# Designing a minibinder against a Methanomicrobiales plasmid stabilization protein

The target is a plasmid stabilization protein from Methanomicrobiales.

Target sequence: MTYTLFWTRRSEKDLAKLSADQADRIVTKIESIADDPHRTAEPCEGYPWYHQRVGKYRAVLTIDDTDLKIWVLKVGLRKNVYDR

Starting binder: MSEAIRLSSIRFLTDLRNKAAAVLRGSQRKLASGESKFTPAWLRAMIAETKDMLQYTQDTIDEQKAM

Predicted complex (target, then binder):
């Protein structure tokens, strides 16, 4: 069963700041988890979103299990704040 | 068909925004009380991140409604 991916305007702007190769790596990784995003995406403790690491970058996303949708909310450099 | 997807996305994102706002208020209370397993620095960083995400979530809701 495959989730449908949606990219916010913010996440599209984030990707546009990256090289084509880096943006492609991120998009490819997020597409690869769409069959089972809970397998690799890590929940942010106490918060309603998840994150997925892609090299030195992290995608912040939310997962709608009811309608099988993933919204990529932003992409940015990894931050230690998600590691307690 | 496209409208059905847009409407369900608006509903989902609105629910997410409401949940995130509630979590933000909880984190602000934890920071003010000083009684939390999380450090004040961690709480301040997560509060800032949550506010940022709320803004982008609302922007996305507004864009979906305008389509």
């Amino acid at each position: 069963m495959t989730y449908t991916l949606f990219w916010t305007r913010r996440s599209e702007k984030d990707l546009a700041k990256l090289s084509a190769d880096q943006a492609d790596r991120i998009v490819t990784k997020i597409e690869s988890i769409a069959d089972d995003p809970h397998r690799t995406a890590e929940p942010c403790e106490g918060y309603p979103w998840y994150h997925q690491r892609v090299g030195k970058y992290r995608a912040v996303l939310t997962i709608d299990d009811t309608d099988l949708k993933i919204w990529v909310l932003k992409v940015g450099l990894r931050k230690n704040v998600y590691d307690r | 068909m496209s409208e059905a997807i847009r409407l369900s996305s608006i509903r989902f994102l609105t629910d997410l925004r409401n949940k995130a706002a509630a979590v933000l208020r909880g984190s602000q209370r934890k920071l003010a009380s000083g009684e939390s397993k999380f450090t004040p620095a961690w709480l301040r960083a997560m509060i800032a991140e949550t506010k940022d995400m709320l803004q982008y979530t609302q922007d996305t809701i507004d864009e979906q409604k305008a389509m």

All structures and effects described here are computed predictions, with no experimental test behind them.

## Both helices and their connecting loop

Problem: What do F12Y in the binder's first helix and A45L in its second do together?

Solution: Predicted binding is about the same, so the starting design stays. Tyrosine keeps the aromatic ring against the target's T62, D64 and W71, while leucine meets target V81 just as alanine does.

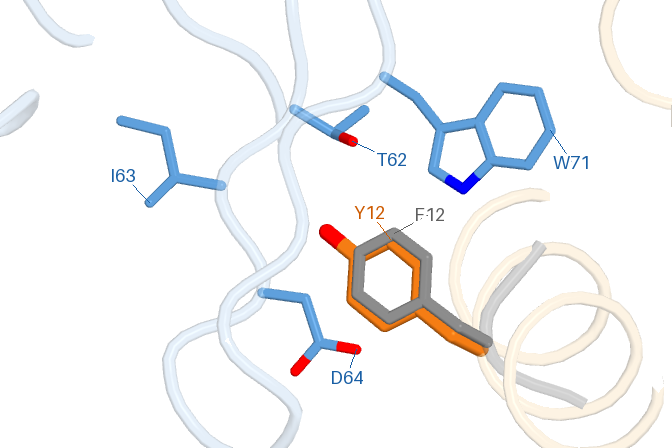
F12Y near target T62, D64 and W71, with the old side chain gray, the new one orange and target residues blue. Dashes in these pictures mark polar contacts in a single prediction; the text goes by what most predictions agree on, which may be fewer bonds.

Problem: How does K37Q, in the binder's loop, affect binding?

Solution: It is predicted to make little difference and is not kept. Neutral glutamine gives up the salt bridge to target E45, which suggests that this charge pair contributes little.

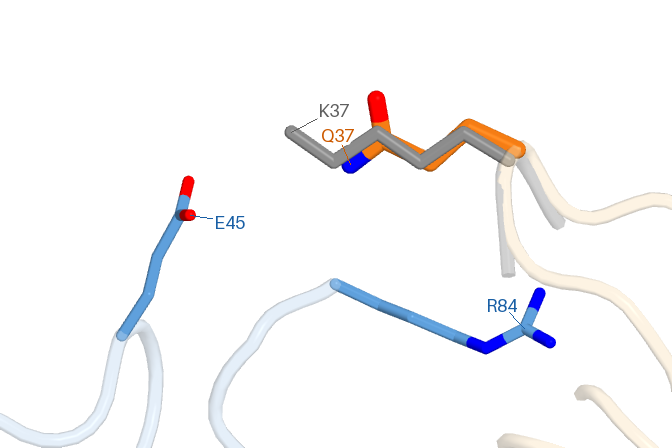
K37Q with target E45 and R84.

Problem: What follows from I5Q in the first helix and Y56I in the second?

Solution: The pair is predicted to strengthen binding greatly, and both mutations carry forward. Binder Y56 touches and hydrogen-bonds to target R10, whereas isoleucine nestles among the target's T8, R10, L73 and K74. A branched, nonpolar side chain may better suit that leucine and the carbon-rich parts of its neighbors. Binder Q5 loses contact with target F6 but retains the backbone hydrogen bond to K69. Neither mutation is tested alone, so the credit cannot be divided.

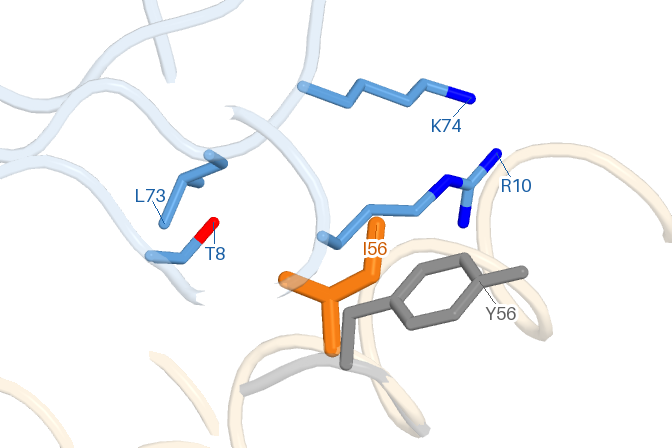
Y56I among target T8, R10, L73 and K74.

Problem: What happens with M1F at the binder's N-terminus and E49D in the second helix?

Solution: This round is predicted to weaken binding relative to the best design so far and is discarded. Phenylalanine loses methionine's contact with target F6. The shorter aspartate still reaches the target's K74 and Y82, but neither bridges to K79 nor touches V81. Either mutation could be responsible.

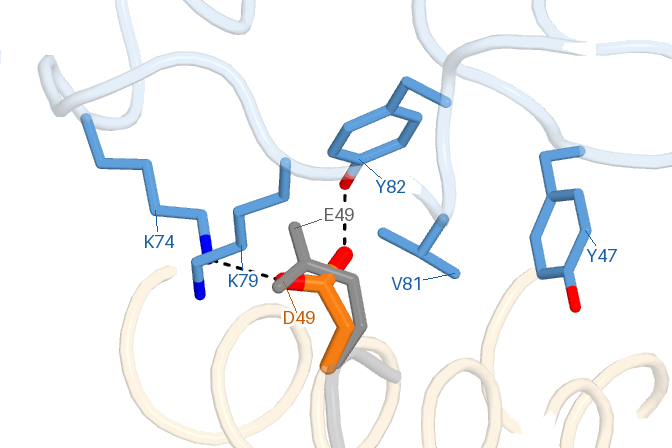
E49D near target K74, K79, V81 and Y82.

Problem: Does M46Y, in the second helix, alter binding?

Solution: No real change is predicted, and methionine stays. Tyrosine preserves contact with the target's Y47 and V81 and adds hydrogen bonds, including to the backbone of E45 and G46. These may only repay the cost of taking polar groups out of water.

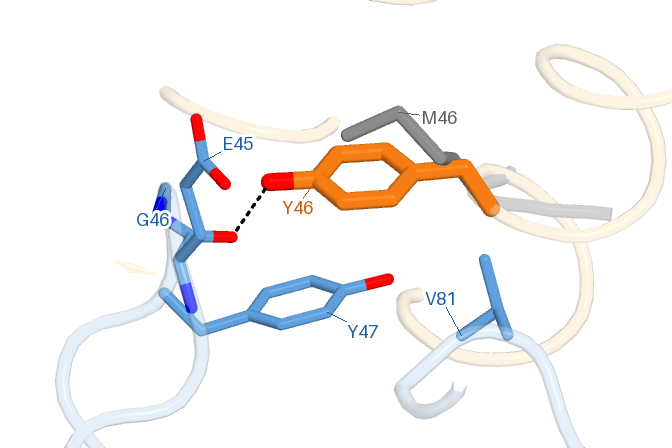
M46Y beside target E45, G46, Y47 and V81.

## Around the target's W71 and L73

Problem: How does the second helix respond to T50V with I56E?

Solution: Together they are predicted to weaken binding sharply, and both are dropped. Valine sits closer to the target's Y47 and W49 than threonine does. Glutamate hydrogen-bonds to target T8 and still touches R10 and L73, but loses K74 and forms no salt bridge. An unpaired charge against L73 is a plausible cause, though this round does not isolate it.

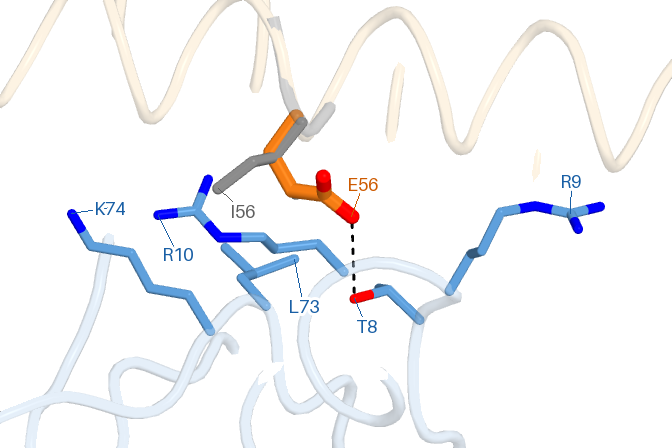
I56E among target T8, R10, L73 and K74.

Problem: What does Q64L do near the end of the second helix?

Solution: This single mutation is predicted to strengthen binding and joins the best design so far. Both side chains lie against target W71, but nonpolar leucine probably suits the broad indole ring better than a polar amide does. Binder S9 also gains a hydrogen bond to that tryptophan.

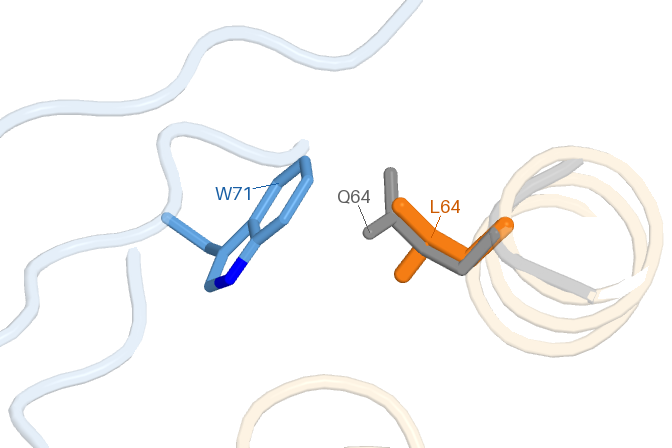
Q64L beside target W71.

Problem: What is the effect of S9R in the first helix?

Solution: Binding is predicted to weaken, so serine stays. Arginine rests against the target's F6 and W71, but forfeits serine's hydrogen bond to W71 and brings a positive charge close to target K69. Binder M1 also loses its contacts, and binder S8 switches its hydrogen bond from target K69 to D67. Repulsion and crowding may both contribute.

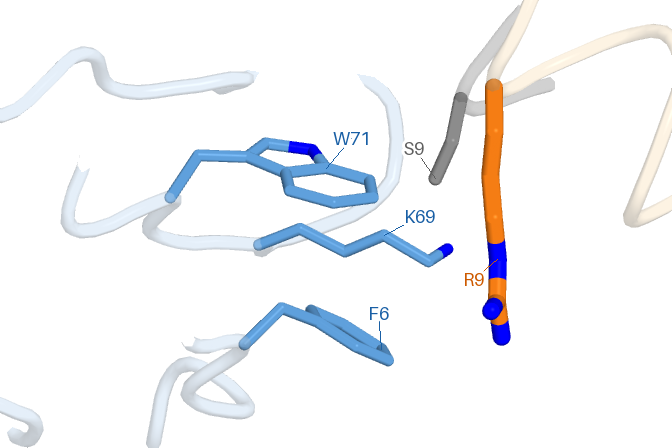
S9R near target F6, K69 and W71.

## The target's loops and charged residues

Problem: What if M46Y is paired with E63Y, farther along the second helix?

Solution: Predicted binding holds level, and neither is adopted. Binder Y46 again hydrogen-bonds to the backbone of target E45. Binder Y63 stays against target R9 without glutamate's salt bridge, hinting that the charge is dispensable.

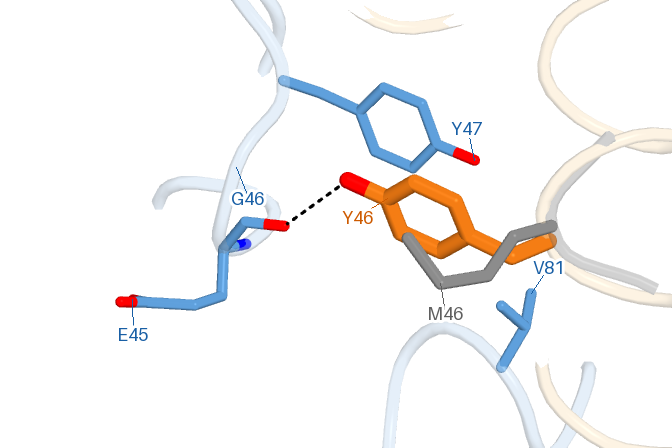
M46Y with target E45, G46, Y47 and V81.

Problem: How do W42F and E49K, both in the second helix, fare?

Solution: They leave predicted binding much as it is and are set aside. Tryptophan touches the target's N80, V81 and R84, while phenylalanine only grazes V81. Lysine loses glutamate's salt bridges to target K74 and K79 and its hydrogen bond to Y82. New links from binder R11 to target D67 and binder T50 to target Y47 might compensate, but the contacts do not readily explain the result.

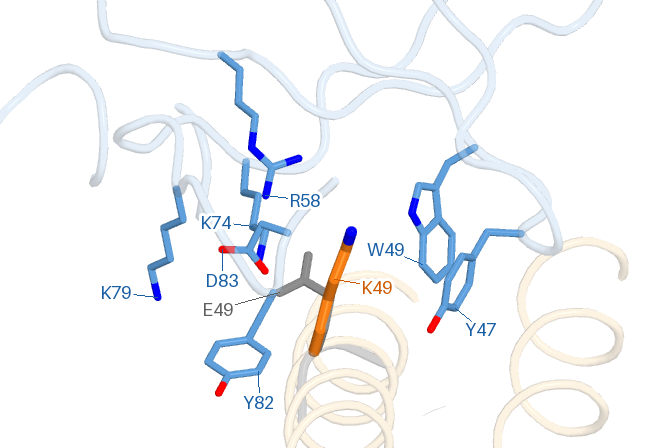
E49K near target W49, K74, K79, Y82 and D83.

Problem: What comes of S8D and F12R in the first helix?

Solution: The combination is predicted to weaken binding and is not kept. Aspartate loses serine's hydrogen bond to target K69 and sits near the likewise negative D67. Arginine forms salt bridges with the target's D64 and D67 but gives up phenylalanine's contact with T62. Repulsion, loss of the ring, or both may outweigh the new bridges.

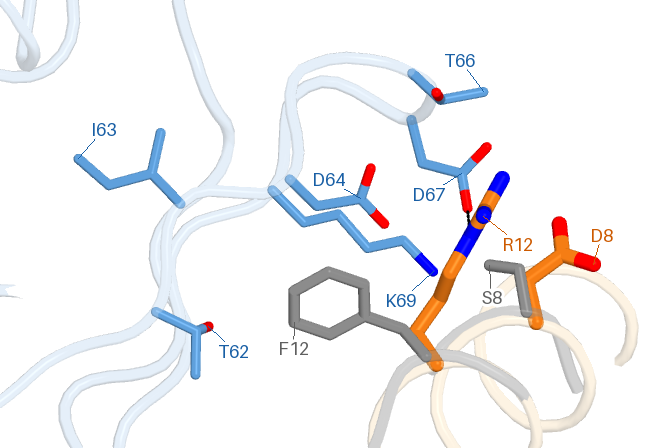
F12R and S8D near target T62, D64, D67 and K69.

## The target's strands and their flanks

Problem: What happens when M46Q and M53A replace methionines in the second helix?

Solution: Little change in binding is predicted, and the methionines remain. Glutamine loses target V81, and alanine keeps target W49 but no longer reaches V60, L73 or K74. New contacts from binder F38 and T39 to the target's C-terminal end may offset these losses.

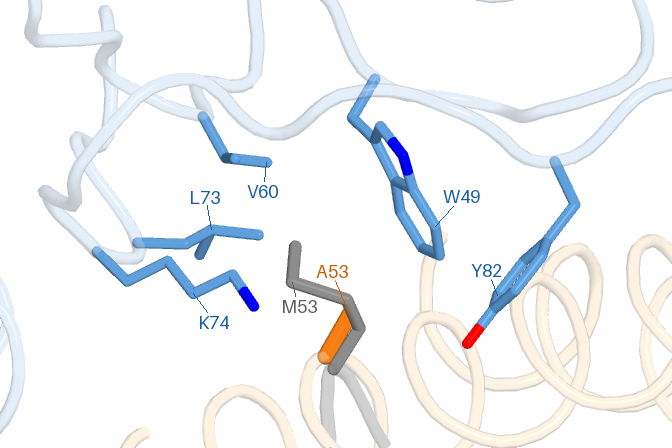
M53A with target W49, V60, L73 and K74.

Problem: Does Q5S, early in the first helix, make a difference?

Solution: Binding is predicted to be essentially unchanged, so glutamine stays. Serine hydrogen-bonds to target K69 where glutamine leans against it, apparently an even exchange between polar residues.

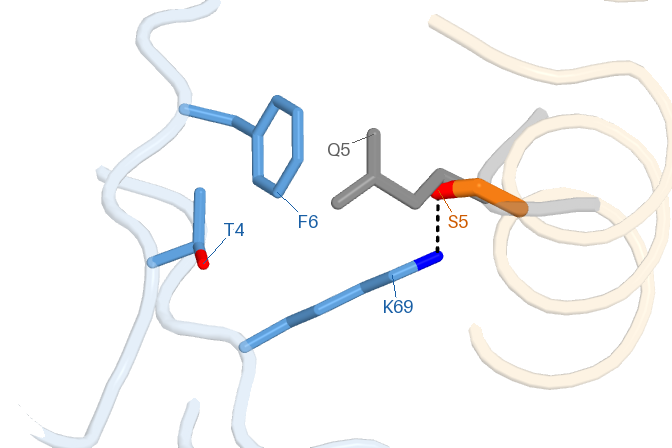
Q5S near target T4, F6 and K69.

Problem: What do F12H and M53L, one in each helix, bring?

Solution: The variant roughly matches the best design so far in predicted binding and does not replace it. Histidine keeps a ring against the target's T62 and D64 and adds a hydrogen bond to T62. Leucine covers the target's W49, V60, L73 and K74 as methionine does, consistent with their similar size and nonpolar character.

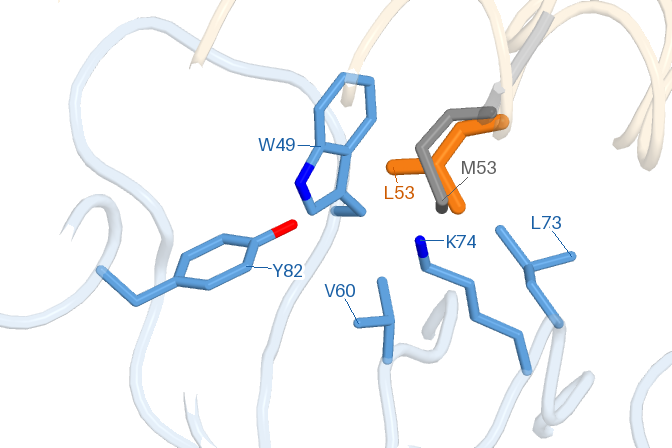
M53L among target W49, V60, L73 and K74.

Problem: How does E63F, late in the second helix, compare?

Solution: Its predicted effect on binding is negligible, and glutamate is retained. Phenylalanine lies against target R9 without the salt bridge, as tyrosine does. An aromatic ring against arginine may be worth about as much as the charge pair.

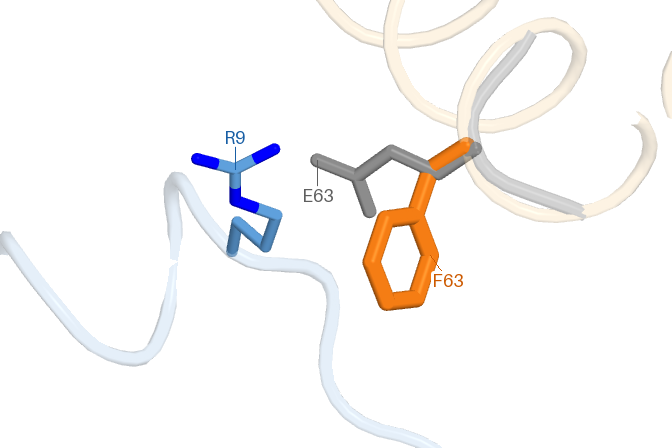
E63F beside target R9.

Problem: What results from S33A in the first helix and W42E in the second?

Solution: Predicted binding stays about level, and neither carries forward. Binder position 33 has no lasting target contact with either residue. Glutamate loses tryptophan's contacts with the target's N80, V81 and R84, while binder T50 engages target Y47. As with W42F, the tryptophan appears replaceable.

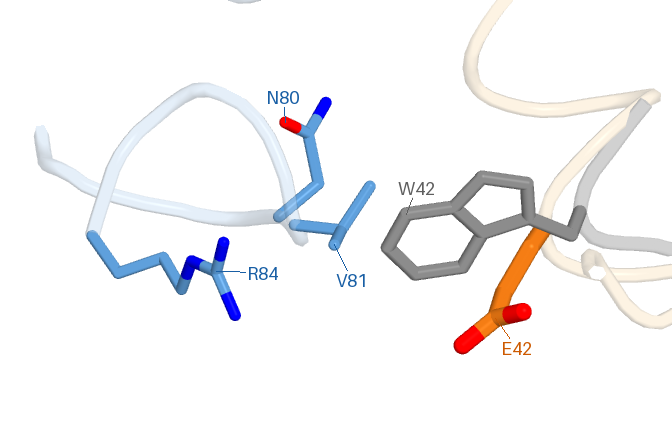
W42E with target N80, V81 and R84.

## The whole interface

The best design overall carries I5Q, Y56I and Q64L, which together are predicted to strengthen binding greatly over the start.

Final binder: MSEAQRLSSIRFLTDLRNKAAAVLRGSQRKLASGESKFTPAWLRAMIAETKDMLQITQDTIDELKAM

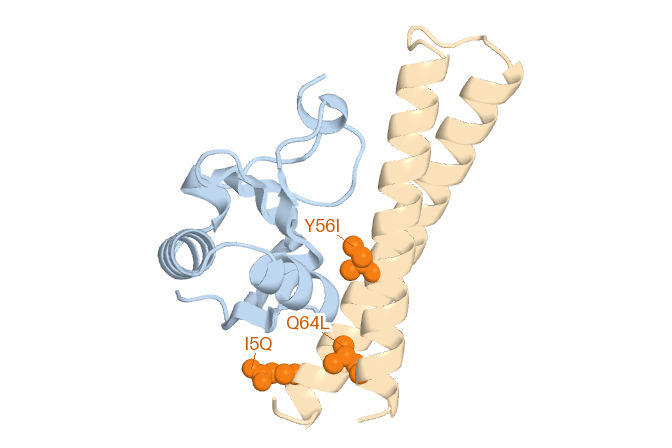
The final complex, with the target pale blue, the binder pale orange and side chains that differ from the start as orange spheres.

The predictions favor nonpolar side chains facing the target strand that holds W71 and L73. Leucine at binder position 64 has the cleanest support. Isoleucine at 56 is also favored, although both large shifts involving that position come with another mutation.

In the binder's first helix, the predictions favor small hydrogen-bonding residues at 8 and 9 and a ring at 12, where phenylalanine, tyrosine and histidine all appear acceptable. Binder positions 37, 42, 46, 53 and 63 tolerate the replacements tried, despite their contacts. Position 49 is unresolved, since variants containing aspartate and lysine fare differently and each has another mutation.

The predictions argue against a charge at binder position 56, a bulky positive residue near target K69 and, less certainly, an acidic one near target D67. Extra hydrogen bonds or salt bridges alone do not reliably strengthen predicted binding.